Interviewer: The target is the ribosomal processing cysteine protease Prp: MIQIKVNNYSVEVSGHAGYMPRGSDIVCAGVSALYQTLKESAKELTDGEYKTSSEEGYGRIWPIGEVSDEYKLLVSSFLIGANGIADSYPDYVKVITD

The starting antibody Fv, numbered sequentially along each chain, is: VH: DVQLQESGPSLVKPSQTLSLTCSVTGDSITYDEQSWIRKFPGNRLEYMGYVESDDDAYYNPSLKSRISITRDTSKNQYYLDLNSVTTEDTATYYCANGTIRYWGQGTLVTVSA VL: DIVLTQSPATLSVTPGNSVSLSCRASQSGGFLLHWYQQKSHESPRLLIKAASFRRSGIPSRFSGSGSGTDFTLSINSVETEDFGMYFCQQRTSSTITFGGGTKLEIK

Predicted complex (target, then binder):
């Protein structure tokens, strides 16, 4: 199962869906695309400072200092997509927000 | 405040490997991305590549056969190795963080026999 | 790969006058074009993100516009501290690409 945690605009994705084999798992690919888009968009489109942590089956981005309205919008966009995937694949993806 | 400082040789002979170190103070590199950029005589800039927080590296295709970017988080340093240099690799080399918010001052490397 | 062509290569201006610097992309990359300034003996600094978003702390006399393949950096009422090199930059699928630069110098 993939867990997507959003807390104070920190976004963390962990685990594996187990919907299909690695390399063919459309649920993992979908979540990964949403996360990578958020991470790269934050850095390219906003004037904020961010930290990231990545490893096999894990990714996290979090802001340093004040959180811009632009980044808040990107996180909201990410959540819209993540909730859509979780609604379609509830046994494989869970979204946890504070 | 975050500071980046390049170090390494100012003169390298053709066919040798150019090795540079970027030392970072004021913040940990563990959760950031680190990049190398160079400026040629005549003021042209070339982005050489970067290394992500998971140690995966991404290189300019024109350099991919010759370049390696690595890091050591315990020393808070990252490194550039450029193999088989020629006089065309003479440039000022800069290190920068992933959002290109912090730049080093640059170090001139001359490749000459 | 995208080629970024900056023009003119050198632009001479009297302080107080306004200028426009051009960057043309060989392919449309949308609006994800960035502008950097490099003064003599200094590191480059980012001025404008995504064609038109001025970075915090950059004077309001700097502005950017354009999309697709044609982009402009405008400097209203050039000050003596503005002389130096200006570069545009865009991401490609394989790397980040810089333009050849425009040298802004005193007339």
């Amino acid at each position: 199962m993939i867990q997507i945690k959003v807390n104070n605009y920190s976004v963390e994705v962990s685990g594996h869906a187990g919907y299909m084999p690695r390399g063919s798992d459309i649920v993992c690919a979908g979540v990964s695309a949403l996360y990578q888009t958020l991470k790269e968009s934050a850095k390219e489109l906003t004037d904020g400072e961010y930290k990231t942590s990545s490893e096999e089956g894990y990714g996290r981005i979090w802001p340093i200092g004040e959180v811009s309205d632009e980044y808040k919008l990107l996180v909201s966009s990410f959540l819209i997509g993540a909730n859509g995937i979780a609604d379609s694949y509830p046994d494989y993806v869970k979204v946890i927000t504070d | 405040d975050v500071q980046l400082q390049e170090s390494g040789p100012s003169l390298v002979k053709p066919s040798q490997t150019l090795s540079l170190t970027c030392s970072v103070t004021g913040d940990s590199i563990t959760y950031d991305e680190q990049s190398w950029i160079r400026k040629f005589p005549g003021n042209r800039l070339e982005y050489m590549g970067y290394v992500e927080s998971d140690d995966d590296a991404y290189y300019n295709p024109s350099l991919k056969s010759r370049i390696s970017i690595t890091r050591d988080t315990s020393k808070n340093q990252y490194y550039l190795d450029l193999n088989s240099v020629t006089t065309e690799d003479t440039a000022t080399y800069y290190c920068a963080n992933g959002t290109i918010r912090y730049w080093g001052q640059g170090t001139l490397v001359t490749v000459s026999a | 790969d995208i080629v970024l062509t900056q023009s003119p290569a050198t632009l001479s201006v009297t302080p107080g006058n306004s200028v426009s610097l051009s960057c043309r992309a060989s392919q449309s990359g949308g609006f994800l074009l960035h502008w950097y300034q490099q003064k003599s003996h200094e590191s480059p600094r980012l001025l404008i993100k995504a064609a038109s978003f001025r970075r915090s702390g950059i004077p309001s006399r700097f502005s950017g516009s354009g999309s697709g393949t044609d982009f402009t950096l405008s400097i209203n009422s050039v000050e003596t501290e503005d002389f130096g090199m200006y570069f545009c930059q865009q991401r490609t699928s394989s790397t980040i690409t810089f333009g050849g630069g425009t040298k802004l110098e005193i007339k």

Designer: Every structure and outcome here reflects how a predictive model sees the interface, and none is a laboratory measurement.

Interviewer: What does light-chain L32V do in CDR-L1?

Designer: Predicted binding is stronger. Leucine rests against target E44, whereas valine rests against target L45, and light-chain K49 gains a contact with E44. Pairing two hydrophobic side chains may be what helps. This mutant becomes the baseline, the design to beat.

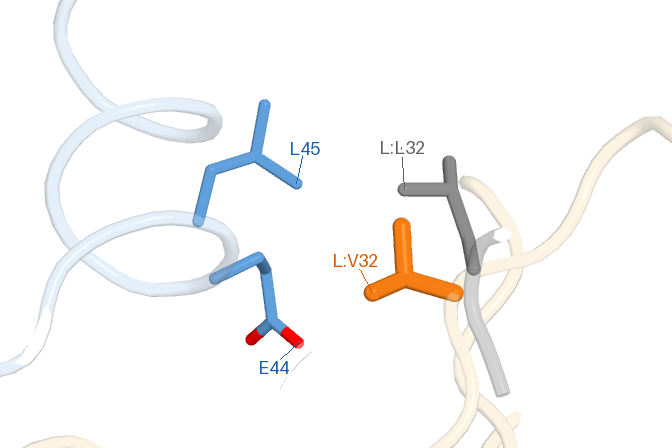
Light-chain L32V near target E44 and L45, with the old side chain gray, the new one orange and target residues blue. In every panel, a dashed line is a polar contact in that particular model; the text follows the consensus of the predictions, so the two can differ.

Interviewer: And light-chain F53K, in CDR-L2?

Designer: Computed binding goes up. Phenylalanine only grazes target L45, while lysine forms a salt bridge with target E70. The position seems better used by a long, positive side chain that can reach that acid. K53 joins the baseline.

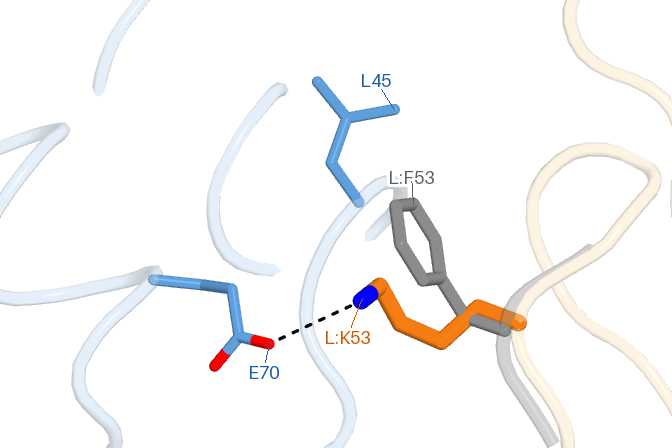
Light-chain F53K with target L45 and E70.

Interviewer: What happens with light-chain R91N, in CDR-L3?

Designer: Predicted binding is about the same. Arginine makes salt bridges with target E40 and E44. Asparagine gives up both, but hydrogen-bonds to E44 and still lies against it, which apparently compensates. The baseline keeps arginine.

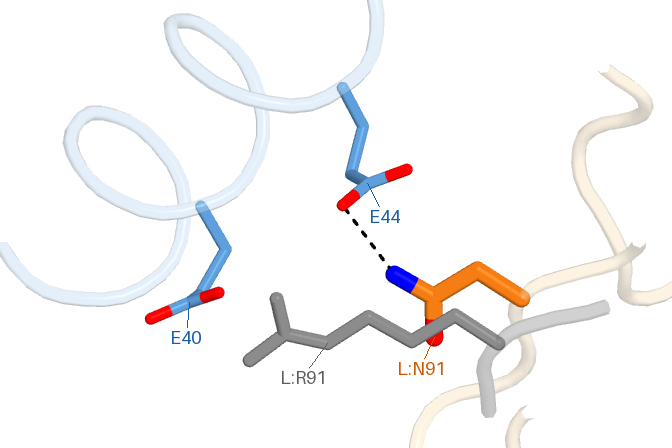
Light-chain R91N with target E40 and E44.

Interviewer: How does heavy-chain T30A fare, in CDR-H1?

Designer: It is level with the baseline by the score. Threonine has no lasting contact and alanine merely brushes target T52, so little is lost or gained. The change is not kept.

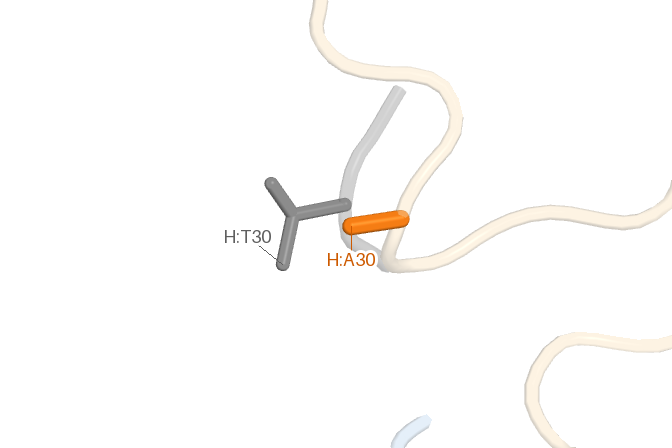
Heavy-chain T30A, with no target residue near enough to draw.

Interviewer: What about heavy-chain D27N with light-chain R55P and R91G?

Designer: That mutant is predicted to destabilize the complex. In CDR-H1, N27 has a hydrogen bond to target K51 in place of a salt bridge. In CDR-L2, P55 hardly reaches target D47, which arginine lay against, and G91 loses the salt bridges to target E40 and E44. The hydrogen bond from heavy-chain Y102 to target E49 also goes, though heavy-chain N97 and T99 gain bonds there. Thinning three contacts with charged residues plausibly adds up, but I cannot single one out. The baseline stands.

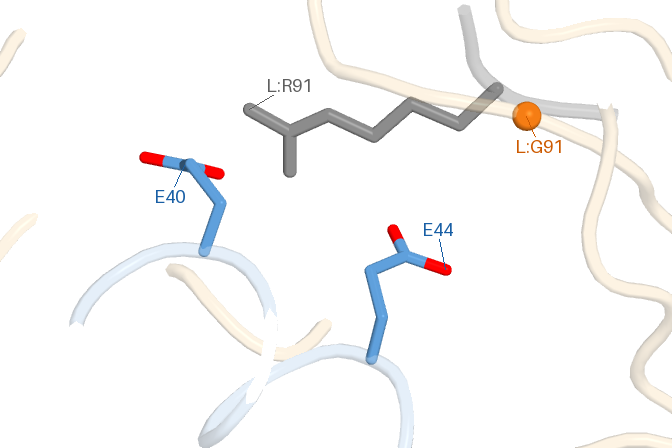
Light-chain R91G with target E40 and E44.

Interviewer: Does heavy-chain D55T, in CDR-H2, make a difference?

Designer: Computed binding holds steady. Neither side chain keeps contact with the target. Neighboring heavy-chain D54 comes away from target S54 at no evident cost, and the baseline stays as it is.

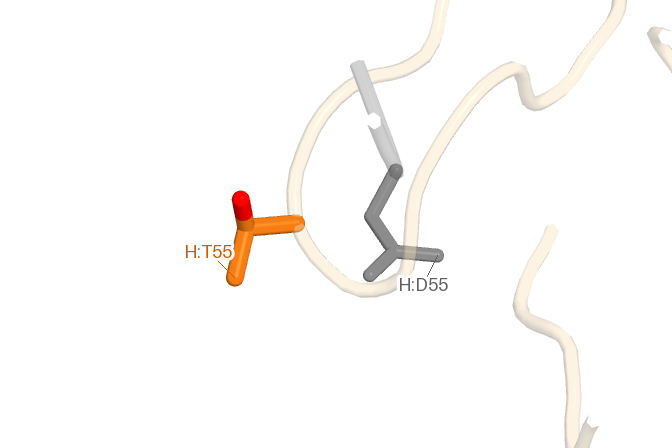
Heavy-chain D55T, with the old binder laid onto the new pose and no target residue near enough to draw.

Interviewer: And light-chain V32I?

Designer: Predicted binding is essentially unchanged. Isoleucine sits against target L45 just as valine does. Both branch close to the backbone, unlike the original leucine, so that shape may suit the spot. Valine stays.

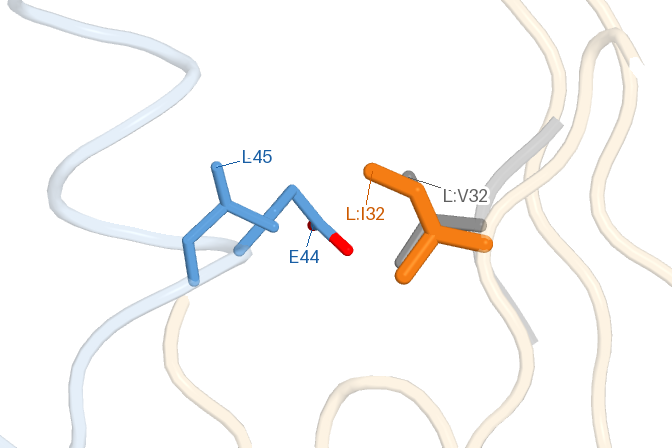
Light-chain V32I with target E44 and L45.

Interviewer: What comes of light-chain F31L, R54L and R55H together?

Designer: They are predicted to stabilize the complex. Position 31, in CDR-L1, stays clear of the target either way, and L54, in CDR-L2, just skims target D47, which R54 did not hold. H55 keeps the contact that R55 had with D47 and adds a hydrogen bond. A compact ring that can donate a hydrogen bond suits an aspartate, making this a plausible explanation, although no mutant isolates it. All three enter the baseline.

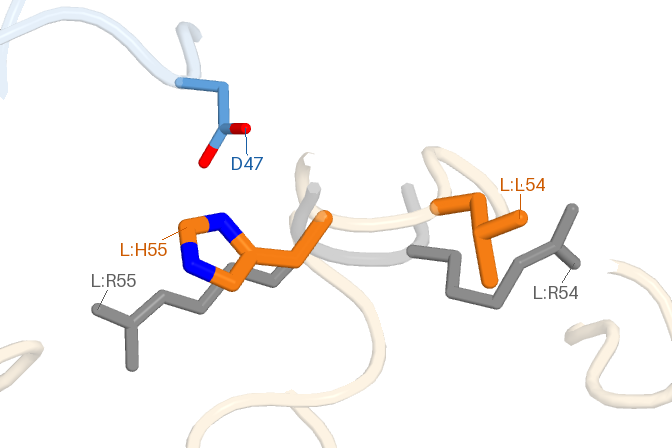
Light-chain R55H and R54L with target D47.

Interviewer: What is the effect of heavy-chain D32W, in CDR-H1?

Designer: Computed binding goes down. Aspartate forms a salt bridge with target K51. Tryptophan instead spreads over target E49, Y50 and K51, and heavy-chain S53 loses its hydrogen bond to the backbone of target T52. In this setting, broader contact does not seem to repay the lost polar pairings. D32 remains.

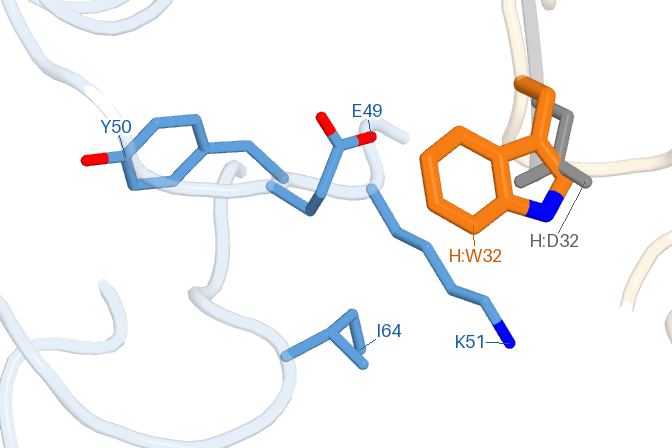
Heavy-chain D32W with target E49, Y50, K51 and I64.

Interviewer: Suppose D32W comes with heavy-chain S28E and light-chain S56K and R91K?

Designer: That mutant ties with the baseline by the score. Heavy-chain W32 again loses the salt bridge, this time lying against target K51 alone, and E28 gives up serine's faint touch on that lysine. Light-chain K56 retains a backbone hydrogen bond to target D47, which needs no particular side chain. Light-chain K91 preserves both salt bridges to target E40 and E44, though it sits near the positive target K43. The contacts do not show why tryptophan is tolerated in this company. None of these is kept.

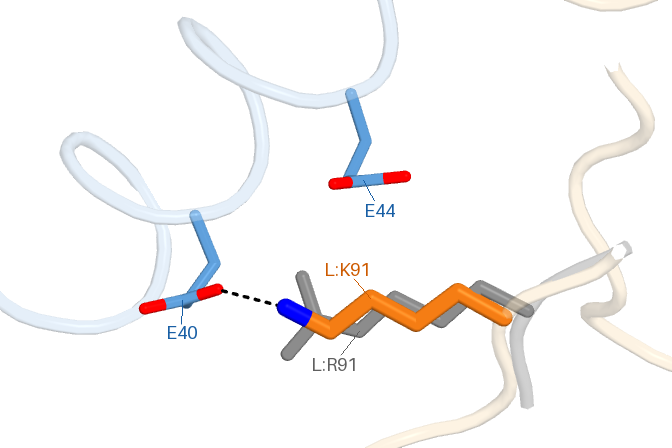
Light-chain R91K with target E40 and E44.

Interviewer: How about heavy-chain T30A, D55T and A57T with light-chain G29T?

Designer: The mutant is superior by the score. Heavy-chain A30 brushes target T52, while the other three positions have no lasting contact before or after. The differences appear elsewhere in the heavy chain. E52 gains a salt bridge to target K43 and a hydrogen bond to target T52, and D56 gains a salt bridge to target K39. Meanwhile S53 loses its bond to the target T52 backbone, D54 leaves target S54, and R101 loses a salt bridge to target E49.

CDR-H2 may be settling so that its acids meet the target's lysines better. T30A and D55T each made no difference alone on an earlier baseline, so the gain could come from the other two or from the combination. All four are carried forward.

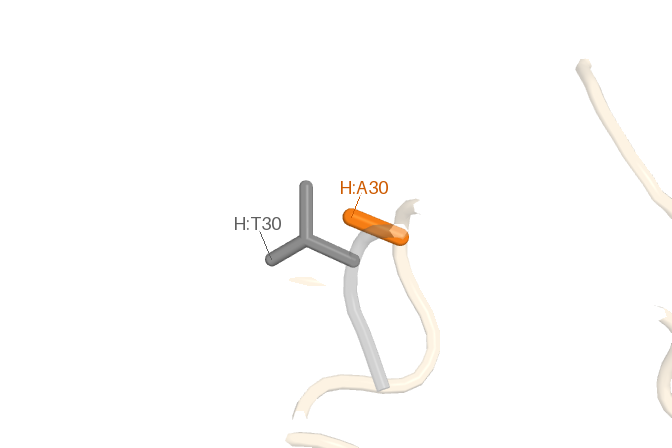
Heavy-chain T30A, with no target residue within drawing range.

Interviewer: What do heavy-chain Q34N and light-chain R91N and S93G do?

Designer: Computed binding stays about where it was. Heavy-chain 34 and light-chain 93 remain out of steady contact. N91 again trades two salt bridges for a hydrogen bond to target E44. It also removes a positive charge near target K43, while heavy-chain E33 ends up near the like-charged target E40. These effects may roughly cancel, and the baseline is retained.

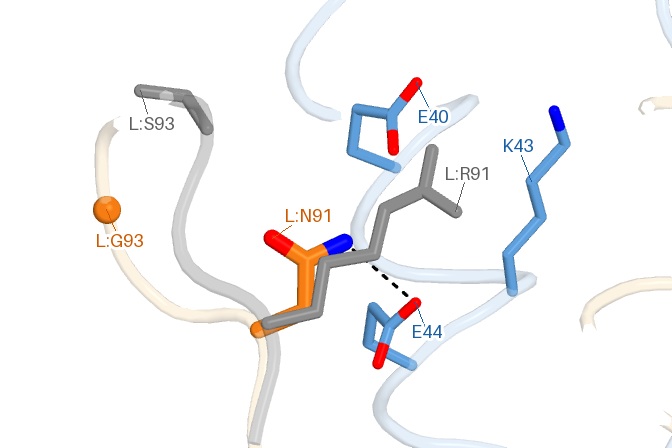
Light-chain R91N and S93G with target E40, K43 and E44.

Interviewer: And heavy-chain Y102I with light-chain K49R and L54Q?

Designer: Predicted binding is weaker. In CDR-H3, Y102 lies against target E49 and hydrogen-bonds to it, and isoleucine, shorter and without a hydroxyl, does neither. In the framework, R49 keeps lysine's bond to the backbone of target K43 but loses its contacts with target E44 and D47. Q54 skims D47 as leucine does. Heavy-chain R101 and light-chain H55 also fit less closely against target E49 and D47, respectively. The hold on this acidic loop appears to loosen, though the changes cannot be judged separately. All are dropped.

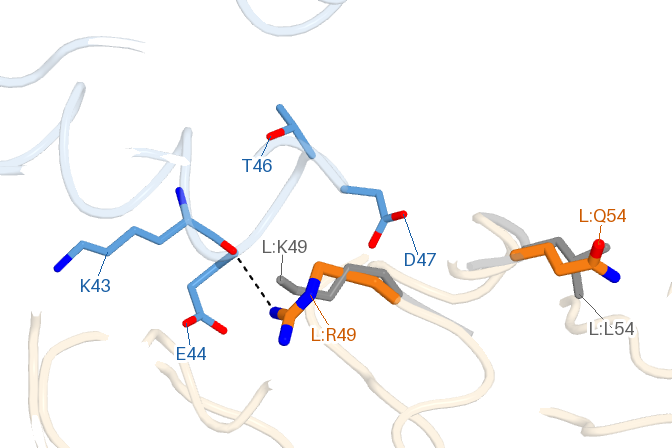
Light-chain K49R and L54Q with target K43, E44, T46 and D47.

Interviewer: What about heavy-chain Y31W and D32S with light-chain R91Y?

Designer: This mutant is inferior by the score. In CDR-H1, W31 reproduces tyrosine's contacts with target K51, T52, S53 and W62, including the backbone hydrogen bond to T52. Heavy-chain 32 is marginal both before and after, as its salt bridge is absent in this baseline. Y91 still lies against target E44 but has neither arginine's salt bridges nor asparagine's hydrogen bond, and light-chain H34 fits less closely against E44. A poorer hold on that glutamate is a possible cause, but it is not isolated. The baseline is unchanged.

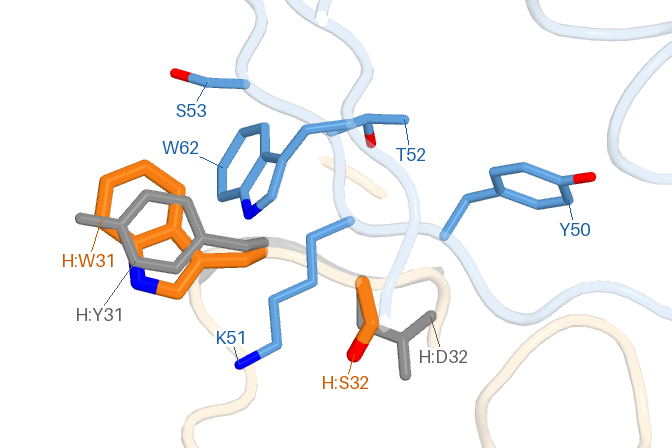
Heavy-chain Y31W and D32S with target Y50, K51, T52, S53 and W62.

Interviewer: How does light-chain K49Y fare by itself?

Designer: It is predicted to destabilize the complex. Tyrosine lies along target L45, T46 and D47, but loses lysine's contact with target E44 and its hydrogen bond to the target K43 backbone. Light-chain S56 gains a backbone bond to D47, yet heavy-chain E52 loses its salt bridge to K43, and heavy-chain Y31 and R101 each shed a contact. A slim, positive side chain probably suits this helix end, where backbone carbonyls are exposed, and a ring may shift the whole fit. Lysine stays.

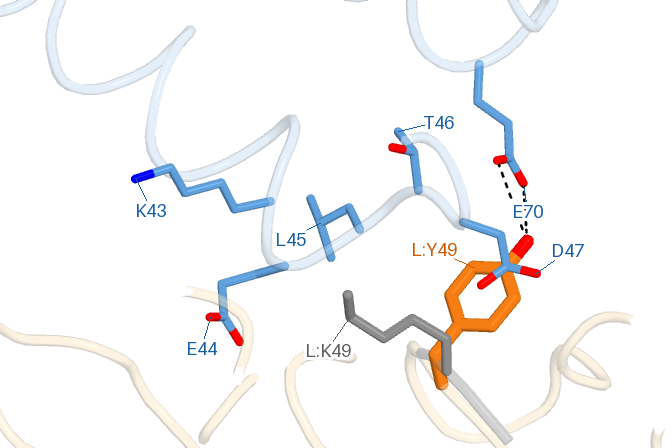
Light-chain K49Y with target K43, E44, L45, T46, D47 and E70.

Interviewer: And heavy-chain D56E, in CDR-H2?

Designer: Predicted binding is much the same. Glutamate keeps the salt bridge to target K39 and adds a hydrogen bond to target S54, with no clear benefit. Either acid seems to serve, and D56 is retained.

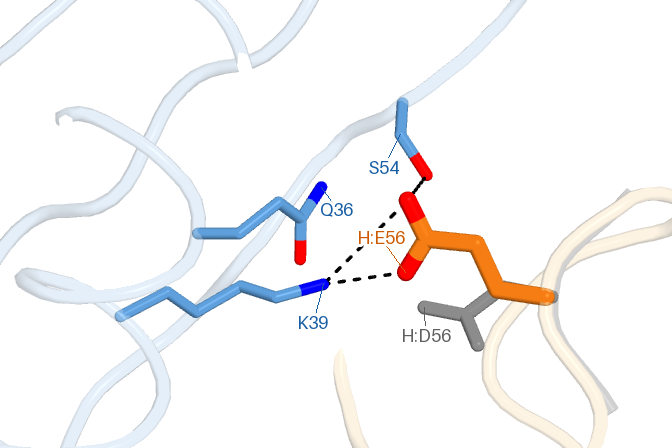
Heavy-chain D56E with target Q36, K39 and S54.

Interviewer: Which design comes out best overall?

Designer: The one carrying heavy-chain T30A, D55T and A57T with light-chain G29T, F31L, L32V, F53K, R54L and R55H. Its predicted binding is far stronger than the starting design's, and its interface is modelled with confidence. Its sequence is: VH: DVQLQESGPSLVKPSQTLSLTCSVTGDSIAYDEQSWIRKFPGNRLEYMGYVESDTDTYYNPSLKSRISITRDTSKNQYYLDLNSVTTEDTATYYCANGTIRYWGQGTLVTVSA VL: DIVLTQSPATLSVTPGNSVSLSCRASQSTGLVLHWYQQKSHESPRLLIKAASKLHSGIPSRFSGSGSGTDFTLSINSVETEDFGMYFCQQRTSSTITFGGGTKLEIK

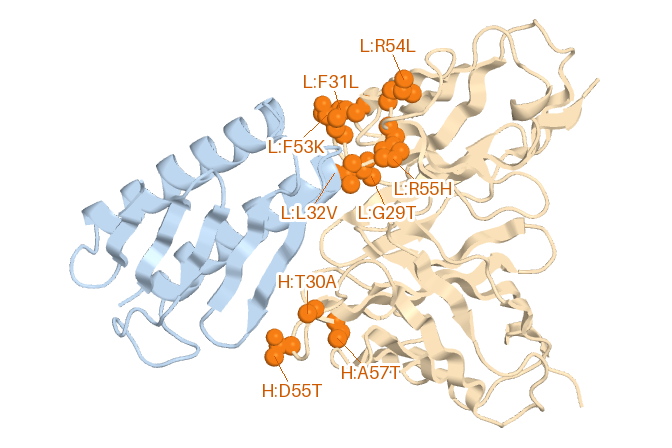
The final complex, with the target pale blue, the binder pale orange and side chains that differ from the start as orange spheres.

Interviewer: So what does this target want from a binder?

Designer: The predictions favor matching its separate patches of charge. Heavy-chain acids meet the target's lysines: D27 pairs with K51, E33 and E52 with K43, and E52 and D56 with K39. Positive or hydrogen-bonding side chains meet the target's acids: light-chain K53 at E70, light-chain H34 and R91 at E44, light-chain H55 and heavy-chain R101 at D47, and heavy-chain Y102 at E49. At light-chain 91, asparagine does about as well as arginine, so a polar link to E44 may matter more than charge.

They also favor valine or isoleucine at light-chain 32, beside target E44 and L45, and lysine at light-chain 49, bonded to the target K43 backbone. The ring of heavy-chain Y31 covers target K51 to S53 and W62. Positions outside direct contact deserve attention too, since changing several together can rearrange their neighbors' pairings.

The predictions argue against trading polar contacts for bulk, as with tyrosine at light-chain 49 or tryptophan on its own at heavy-chain 32. Less certainly, because the evidence comes from combined changes, they discourage stripping the target's D47, E49 and E44 of their polar partners.